The target is a CheW domain protein from Eubacteriales.

Target sequence: MSTNQVIVFELGDIRYCVDILKTQEIMRMVEVTPVNEENDKAKGIINLRNELIPIINTAHLLRLSEQAESNETRIIVVESNKKKVGLIVDRVLEVGTYTLEEMEEMKAVASADTSFIRGIIKKKEHLWLMLNLDQIA

Starting nanobody (VHH), numbered sequentially: EVQLVESGGGLVQPGGSLRLSCAASGGTSVLTAIGWFRQAPGKEREFVAAIVIVFGLTAYADSVKGRFTISADNSKNTAYLQMNSLKPEDTAVYYCAKTRRSEWRDWGQGTLVTVSS

Here is the predicted structure of the unmutated complex.
């Protein structure tokens, strides 16, 4: 069942989104237990209600300039393919909706940097880059 | 704050082509996302095309898909809008804009495109 609803968030100067149906919760930053260098995607792990959840530095994964942590910084816990990860984001903006006419899905692109982006939602005042959670989790 | 300057507008016959440029200078000159918008007389400004430069991703309004192509040259801090198969309905002042704090905040002064026989 498709709801076309998303959590809209910010990394730097650009708005991104993830499917609300794949979102478990949104939480403030917490202390993250570091992992060794063999896991380049994860900043570390947290224990959330007896589950170990990898925490991803999302800006770093997308090769973006990282913003300093602030009181607006959030972790969005998402689940894709039965895997949970926490995405560090600069701030959460809204729950949004979109229509299929607003959505432009990514075609195959040679750049590795675009593998984490599923498509672009063209809103009147904004662009929202939808994350490809299957590639991130 | 960055300063954006559009160029390349003019008078063209239907079916013709124009290439618009949007040159950025001042402030922090790192371009993250550049958009083109247009405003015809008596109408609201509308989205035309955008490029998210770090990803090389483009988006277009349905009315211009297949006719317009946006691109960027980061070494020149310039974005381009190639407009082909122009129609009288494309007549407008074209503005480029850059995102700042995830909104279209920095705008150029505009360049007039007139498509008329």
């Amino acid at each position: 069942m498709s709801t076309n609803q998303v959590i809209v968030f910010e990394l730097g100067d650009i708005r991104y989104c993830v499917d609300i149906l794949k979102t478990q919760e949104i939480m403030r930053m917490v202390e993250v237990t570091p992992v060794n260098e063999e896991n380049d995607k994860a900043k570390g792990i947290i224990n959330l209600r007896n589950e170990l959840i990898p925490i991803i530095n999302t800006a770093h994964l997308l090769r973006l300039s990282e913003q300093a942590e602030s009181n607006e910084t959030r972790i969005i816990v998402v689940e894709s393919n039965k895997k949970k990860v926490g995405l560090i984001v600069d701030r959460v903006l809204e729950v949004g909706t979109y229509t299929l006419e607003e959505m432009e899905e990514m075609k195959a692109v040679a750049s590795a940097d675009t593998s984490f982006i599923r498509g672009i939602i063209k809103k009147k005042e904004h662009l929202w880059l939808m994350l490809n959670l299957d590639q991130i989790a | 704050e960055v300063q954006l300057v559009e160029s390349g507008g003019g008078l063209v016959q239907p079916g013709g082509s124009l290439r618009l440029s949007c040159a950025a200078s001042g402030g922090t000159s790192v371009l993250t996302a550049i958009g083109w918008f247009r405003q015809a007389p008596g109408k609201e400004r509308e989205f035309v095309a955008a490029i998210v430069i770090v990803f090389g991703l483009t988006a277009y309004a349905d009315s211009v898909k297949g006719r317009f192509t946006i691109s960027a040259d980061n070494s020149k801090n310039t974005a381009y809008l190639q407009m082909n198969s122009l129609k009288p309905e494309d007549t407008a002042v074209y503005y480029c804009a850059k995102t700042r704090r995830s909104e279209w905040r920095d705008w150029g002064q505009g360049t007039l495109v007139t498509v008329s026989s």

All structures and effects on binding described here are computational predictions, not measurements.

## Design 1: positions 55 and 100

F55→P/R100→F is predicted to leave binding essentially unchanged from the starting design. In CDR2 of the binder, F55 lies against target Y16, L62, L64, D113 and L129, whereas the smaller proline reaches only target D113 and T114. In CDR3, position 100 merely grazes target D13 with either side chain. Elsewhere, binder V52 and L57 gain contacts with target I14 and L129, respectively, which may offset the loss of the aromatic ring, while binder R101 approaches the similarly charged target R91. The starting design is retained.

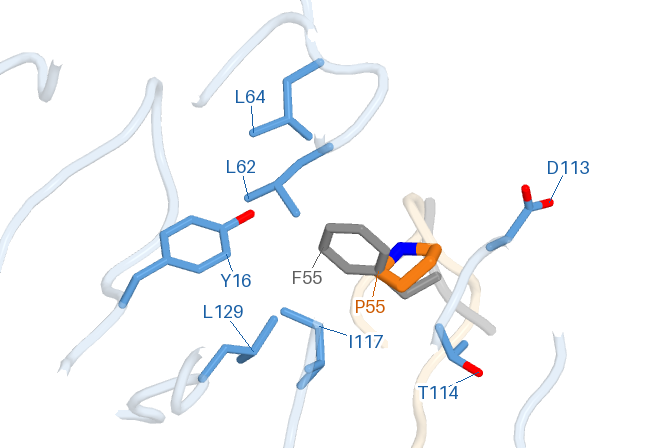
F55→P beside target Y16, L62, D113, T114 and L129, with the old side chain in gray, the new one in orange and target residues in blue. Throughout, dashed lines are the polar contacts of just the one model drawn; the text follows the consensus of the predictions, so the two can differ.

## Design 2: position 102

Against the best design so far, the S102→Y variant loses heavily on predicted affinity. S102, in CDR3, nestles against target E10, I14 and R15, hydrogen-bonds to E10 and R15, and pairs its backbone with that of target D13. With tyrosine, the binder cannot be placed reliably, suggesting that the site has no room for a ring. The mutation is discarded.

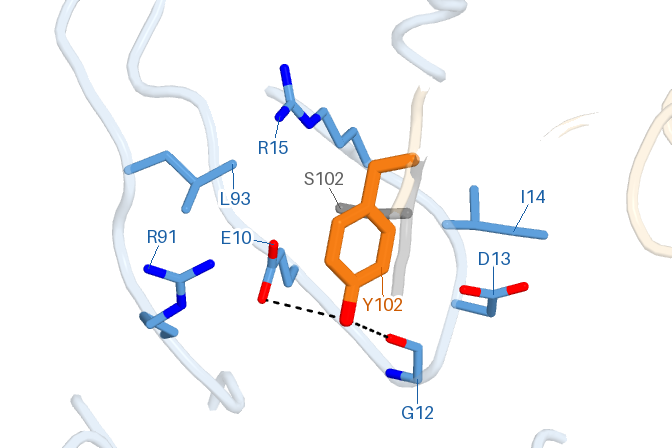
S102→Y with target E10, D13, I14 and R15.

## Design 3: positions 55 and 99

The F55→M/T99→Y variant, set against the best design so far, is computed to be a far weaker binder. A flexible chain replaces the ring that rests on target Y16 and nearby leucines, and a bulky ring replaces a CDR3 threonine that only brushes target D13. No dependable binding mode emerges, and the loss cannot be assigned to either mutation. Neither is kept.

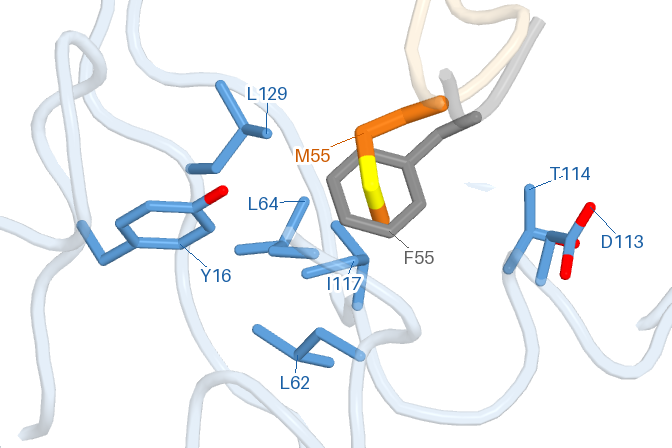
F55→M with target Y16, L62, L64 and L129.

## Design 4: positions 55 and 102

F55→Y/S102→R is expected to weaken binding greatly. The first mutation adds a hydroxyl to the ring beside target Y16. The second puts a long, positive side chain where serine hydrogen-bonds to target E10 and R15. The resulting complex is too uncertain for contacts to be read, although design 2 makes the loss of serine the likelier cause. The starting design remains the best so far.

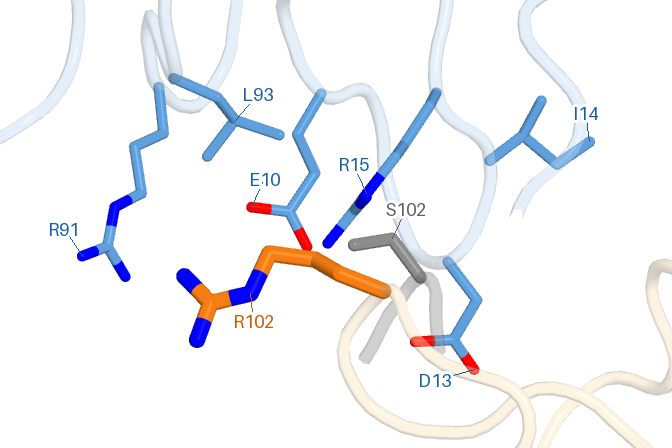
S102→R with target E10, D13, R15 and R91.

## Design 5: position 103

Against the best design so far, the E103→R variant wins on predicted affinity. This CDR3 charge reversal trades a salt bridge with target R15 for one with target E125 and adds packing against target H126. Binder T32 gains a hydrogen bond to target D13, binder F47 meets target K122, and the backbone of binder Y60 bonds to target E104.

Together, these gains appear to outweigh two costs: the new arginine sits near the positive target R15, and binder S102 loses its backbone pairing with target D13. The mutation is carried forward.

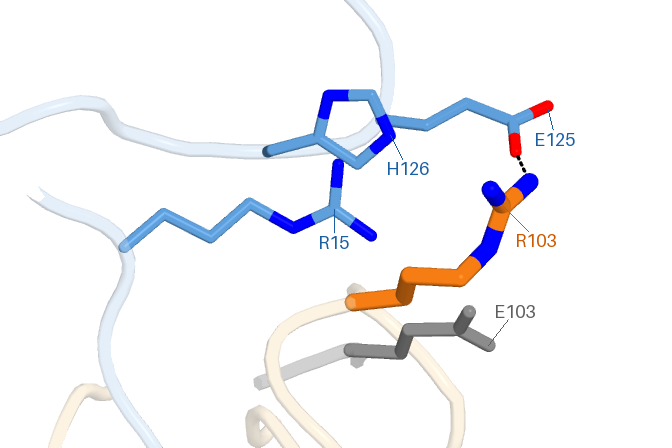
E103→R with target R15, E125 and H126.

## Design 6: positions 33 and 55

The A33→I/F55→Y variant is modelled as a stronger binder than the best design so far. In CDR1, A33 makes no consistent contact, whereas isoleucine reaches target L127, which binder A50 ceases to touch. At position 55, tyrosine keeps the packing on target L129 and exchanges that on target Y16, L62 and L64 for hydrogen bonds to Y16 and the L62 backbone.

Either mutation could account for the gain, and both are carried forward. Because Y55 is accommodated here, S102→R becomes still more likely to explain design 4.

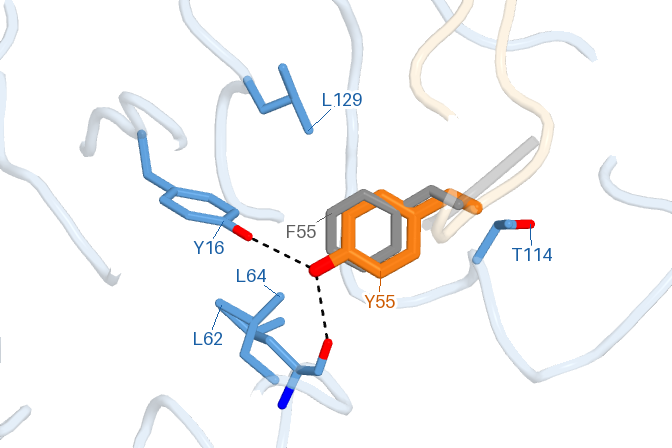
F55→Y with target Y16, L62, L64 and L129.

## Design 7: position 32

T32→I is predicted to strengthen binding over the best design so far. Both side chains at this CDR1 position rest against target D13 and I14, but only threonine hydrogen-bonds to D13. Backbone hydrogen bonds from binder R101 and S102 to that aspartate also disappear. A larger nonpolar surface against target I14 may be worth more than these polar contacts. The mutation is kept.

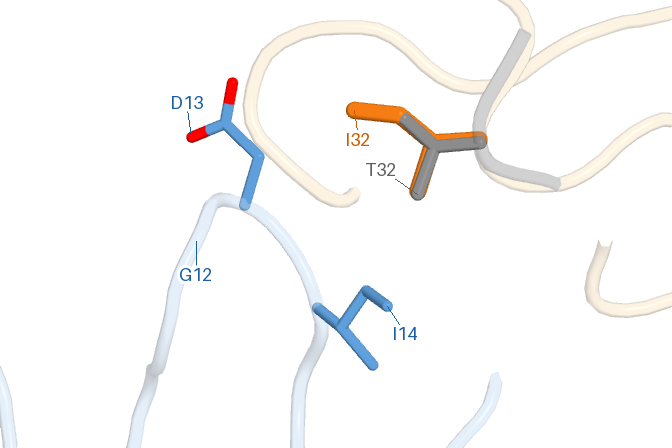
T32→I with target G12, D13 and I14.

## Design 8: position 55

Against the best design so far, the Y55→G variant falls far behind on computed affinity. Glycine makes no lasting contact, so the hydrogen bonds to target Y16 and L62 vanish along with the packing on target L62 and L129. The backbone of binder V54 also releases target R63. A new contact between binder I33 and target I14 evidently does not compensate, and Y55 is retained.

Proline is tolerated here in design 1, albeit in another background. Glycine may therefore suffer both from having no side chain to pack and from loosening the loop.

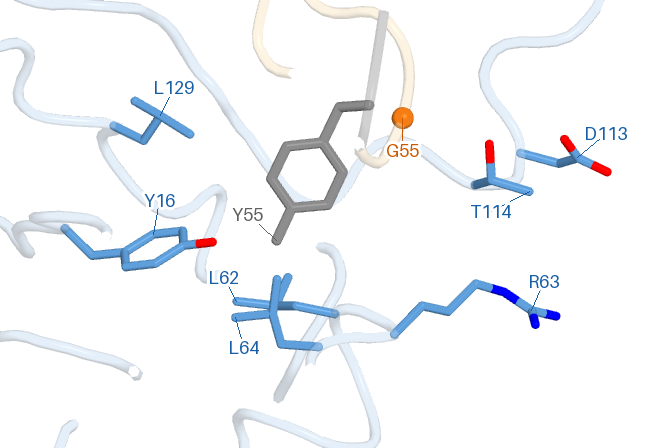
Y55→G with target Y16, L62, R63 and L129.

## Design 9: positions 32 and 54

The I32→T/V54→R variant, set against the best design so far, is predicted to be a much weaker binder. The restored threonine only skims target D13 and lacks the packing on target I14. In CDR2, V54 bonds through its own backbone to target R63, whereas arginine bonds to the R63 backbone and lies against that residue.

Reversing design 7 probably costs some affinity, and bringing two arginines together may cost more, but the effects are not separated. Both mutations are dropped.

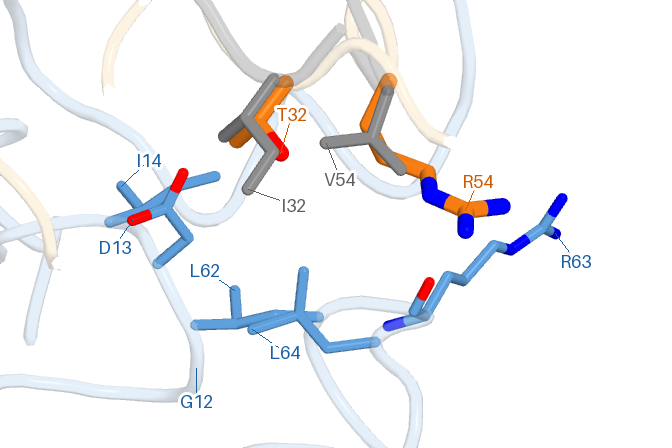
I32→T/V54→R with target D13, I14, L62 and R63.

## Design 10: positions 101 and 104

R101→N/W104→F is expected to leave binding about level with the best design so far. In CDR3, R101 has only marginal contact with target E10 and D13, and the asparagine variant adds a backbone hydrogen bond to D13. At position 104, phenylalanine preserves tryptophan's backbone pairing and packing with target E125 but leans on target H126 in place of L127. Either ring seems to serve, at least in this combination. Neither mutation is adopted.

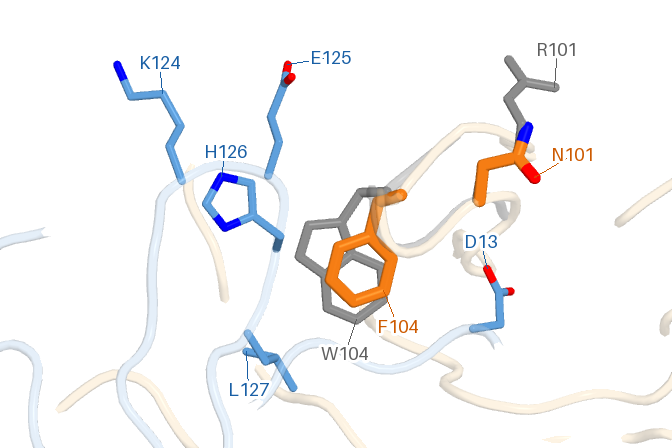
R101→N/W104→F with target D13, E125, H126 and L127.

## Design 11: position 58

Against the best design so far, the T58→Y variant loses by a wide margin on modelled affinity. Either residue at this CDR2 position makes only glancing contact with target E104 and I120. Binder V54 loses its backbone hydrogen bond to target R63, while binder R101 and S102 regain theirs to target D13. These small shifts do not explain so large a loss. T58 is retained.

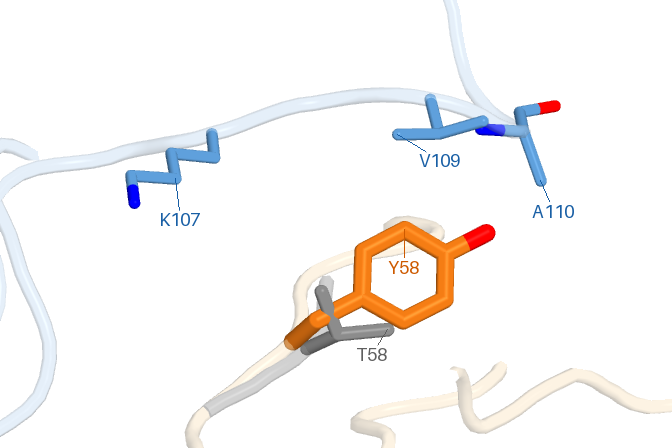
T58→Y with target K107, V109 and A110.

## Design 12: position 32

The I32→A variant is computed to be a weaker binder than the best design so far. Alanine still touches target D13 but no longer reaches target I14. The backbone hydrogen bonds from binder R101 and S102 to target D13 return without making up the difference. As in design 7, nonpolar contact with target I14 seems to matter more, and I32 stays.

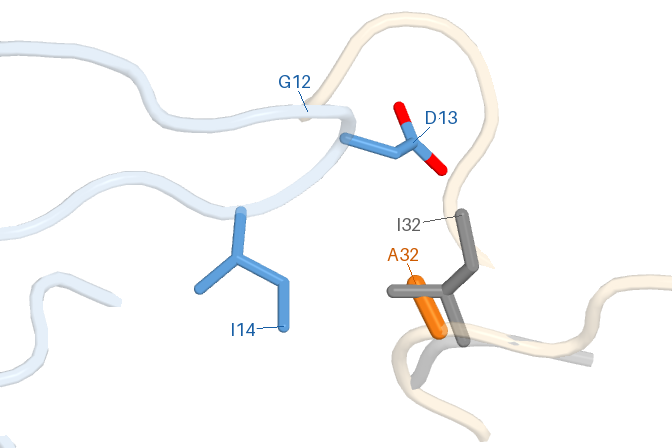
I32→A with target G12, D13 and I14.

## Design 13: positions 33 and 102

I33→L/S102→Y is predicted to weaken binding sharply relative to the best design so far. Leucine alters the branching of the side chain that meets target L127, and tyrosine again replaces the serine bonded to target E10 and R15. No well-defined complex results. S102→Y alone does the same in design 2 and is probably sufficient, so little can be concluded about leucine. Both mutations are discarded.

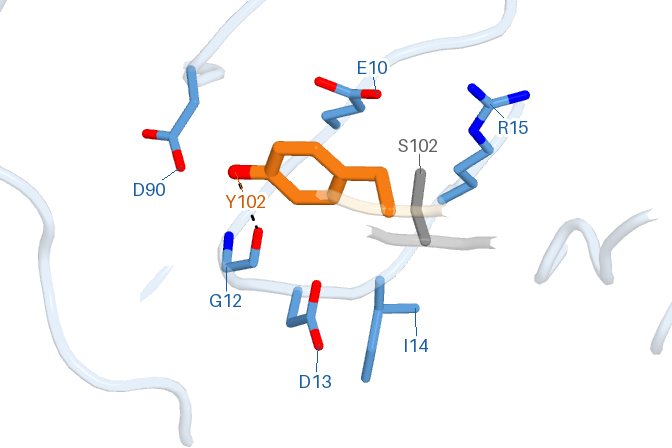
S102→Y with target E10, D13, I14 and R15.

## Design 14: positions 31 and 34

Against the best design so far, the L31→F/I34→V variant comes out ahead on predicted affinity. Neither CDR1 position touches the target consistently, before or after mutation, so the contacts do not explain the gain. An effect on the shape of the loop that presents binder I32 and I33 is possible but untested. Both mutations are carried forward.

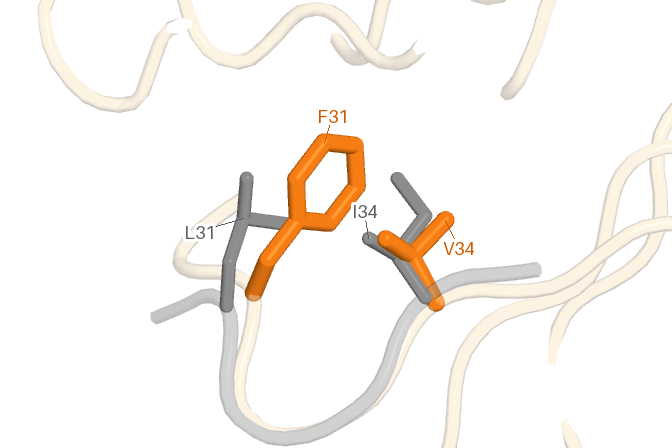
L31→F/I34→V, with no target residue near enough to be drawn.

## Design 15: positions 55 and 57

The Y55→S/L57→E variant, set against the best design so far, is expected to be a far weaker binder. Serine is probably too short to reproduce tyrosine's contacts with target Y16, L62 and L129. Glutamate introduces a charge where L57, also in CDR2, lies on the largely nonpolar surface of target M106, T114 and I117. The variant has no reliable placement on the target, and either mutation could be responsible. Neither is kept.

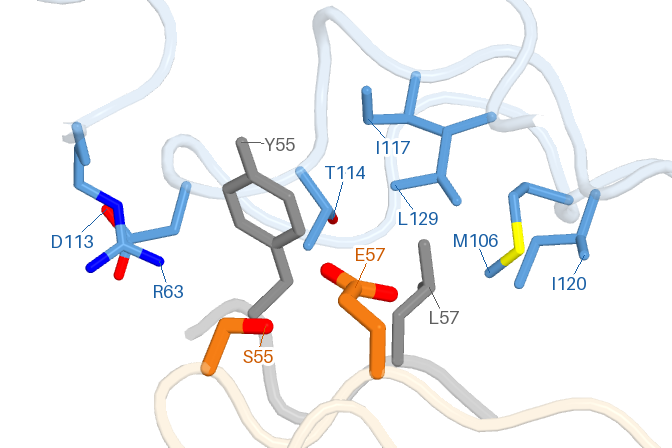
Y55→S/L57→E laid onto the earlier design's pose, with target M106, T114, I117 and L129.

## Final design

The best design overall is design 14, which carries L31→F/T32→I/A33→I/I34→V/F55→Y/E103→R. It is predicted to bind far more strongly than the starting nanobody, and its interface is modelled with confidence.

Final sequence: EVQLVESGGGLVQPGGSLRLSCAASGGTSVFIIVGWFRQAPGKEREFVAAIVIVYGLTAYADSVKGRFTISADNSKNTAYLQMNSLKPEDTAVYYCAKTRRSRWRDWGQGTLVTVSS

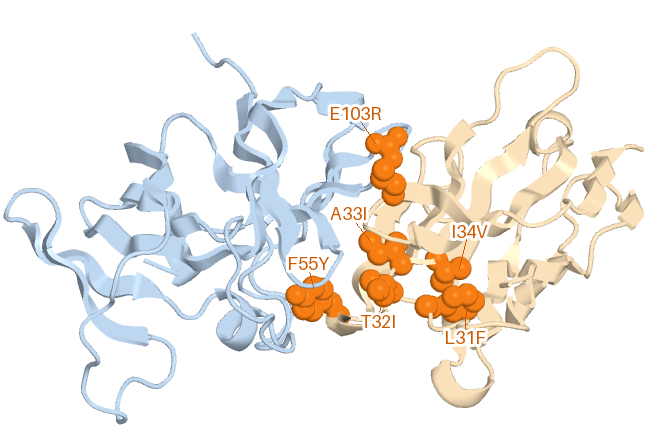
The final complex, with the target in pale blue, the binder in pale orange and side chains that differ from the start as orange spheres.

## What the target favors

In CDR1, the predictions favor branched, nonpolar side chains: I32 against target I14, and I33 against target L127, although the latter improves the design only in a double mutation. F31 and V34 are favored as a pair without direct contact.

In CDR2, they favor Y55, which combines packing on target L62 and L129 with hydrogen bonds to target Y16 and the L62 backbone. Binder V52, L57 and A59 extend the nonpolar contact across target L129, M106, I117 and I120. Framework residues F47, Y60 and K65 adjoin target K122 and E104.

In CDR3, they favor a small hydrogen-bonding serine at 102 beside target E10 and R15, and an arginine at 103 that pairs with target E125. An aromatic residue at 104 lies against that same glutamate.

The predictions disfavor bulky residues at binder position 102, glycine at 55, tyrosine at 58 and smaller side chains at 32. Charges at 54 or 57, methionine or serine at 55 and tyrosine at 99 also warrant caution, although each is tested only alongside another mutation.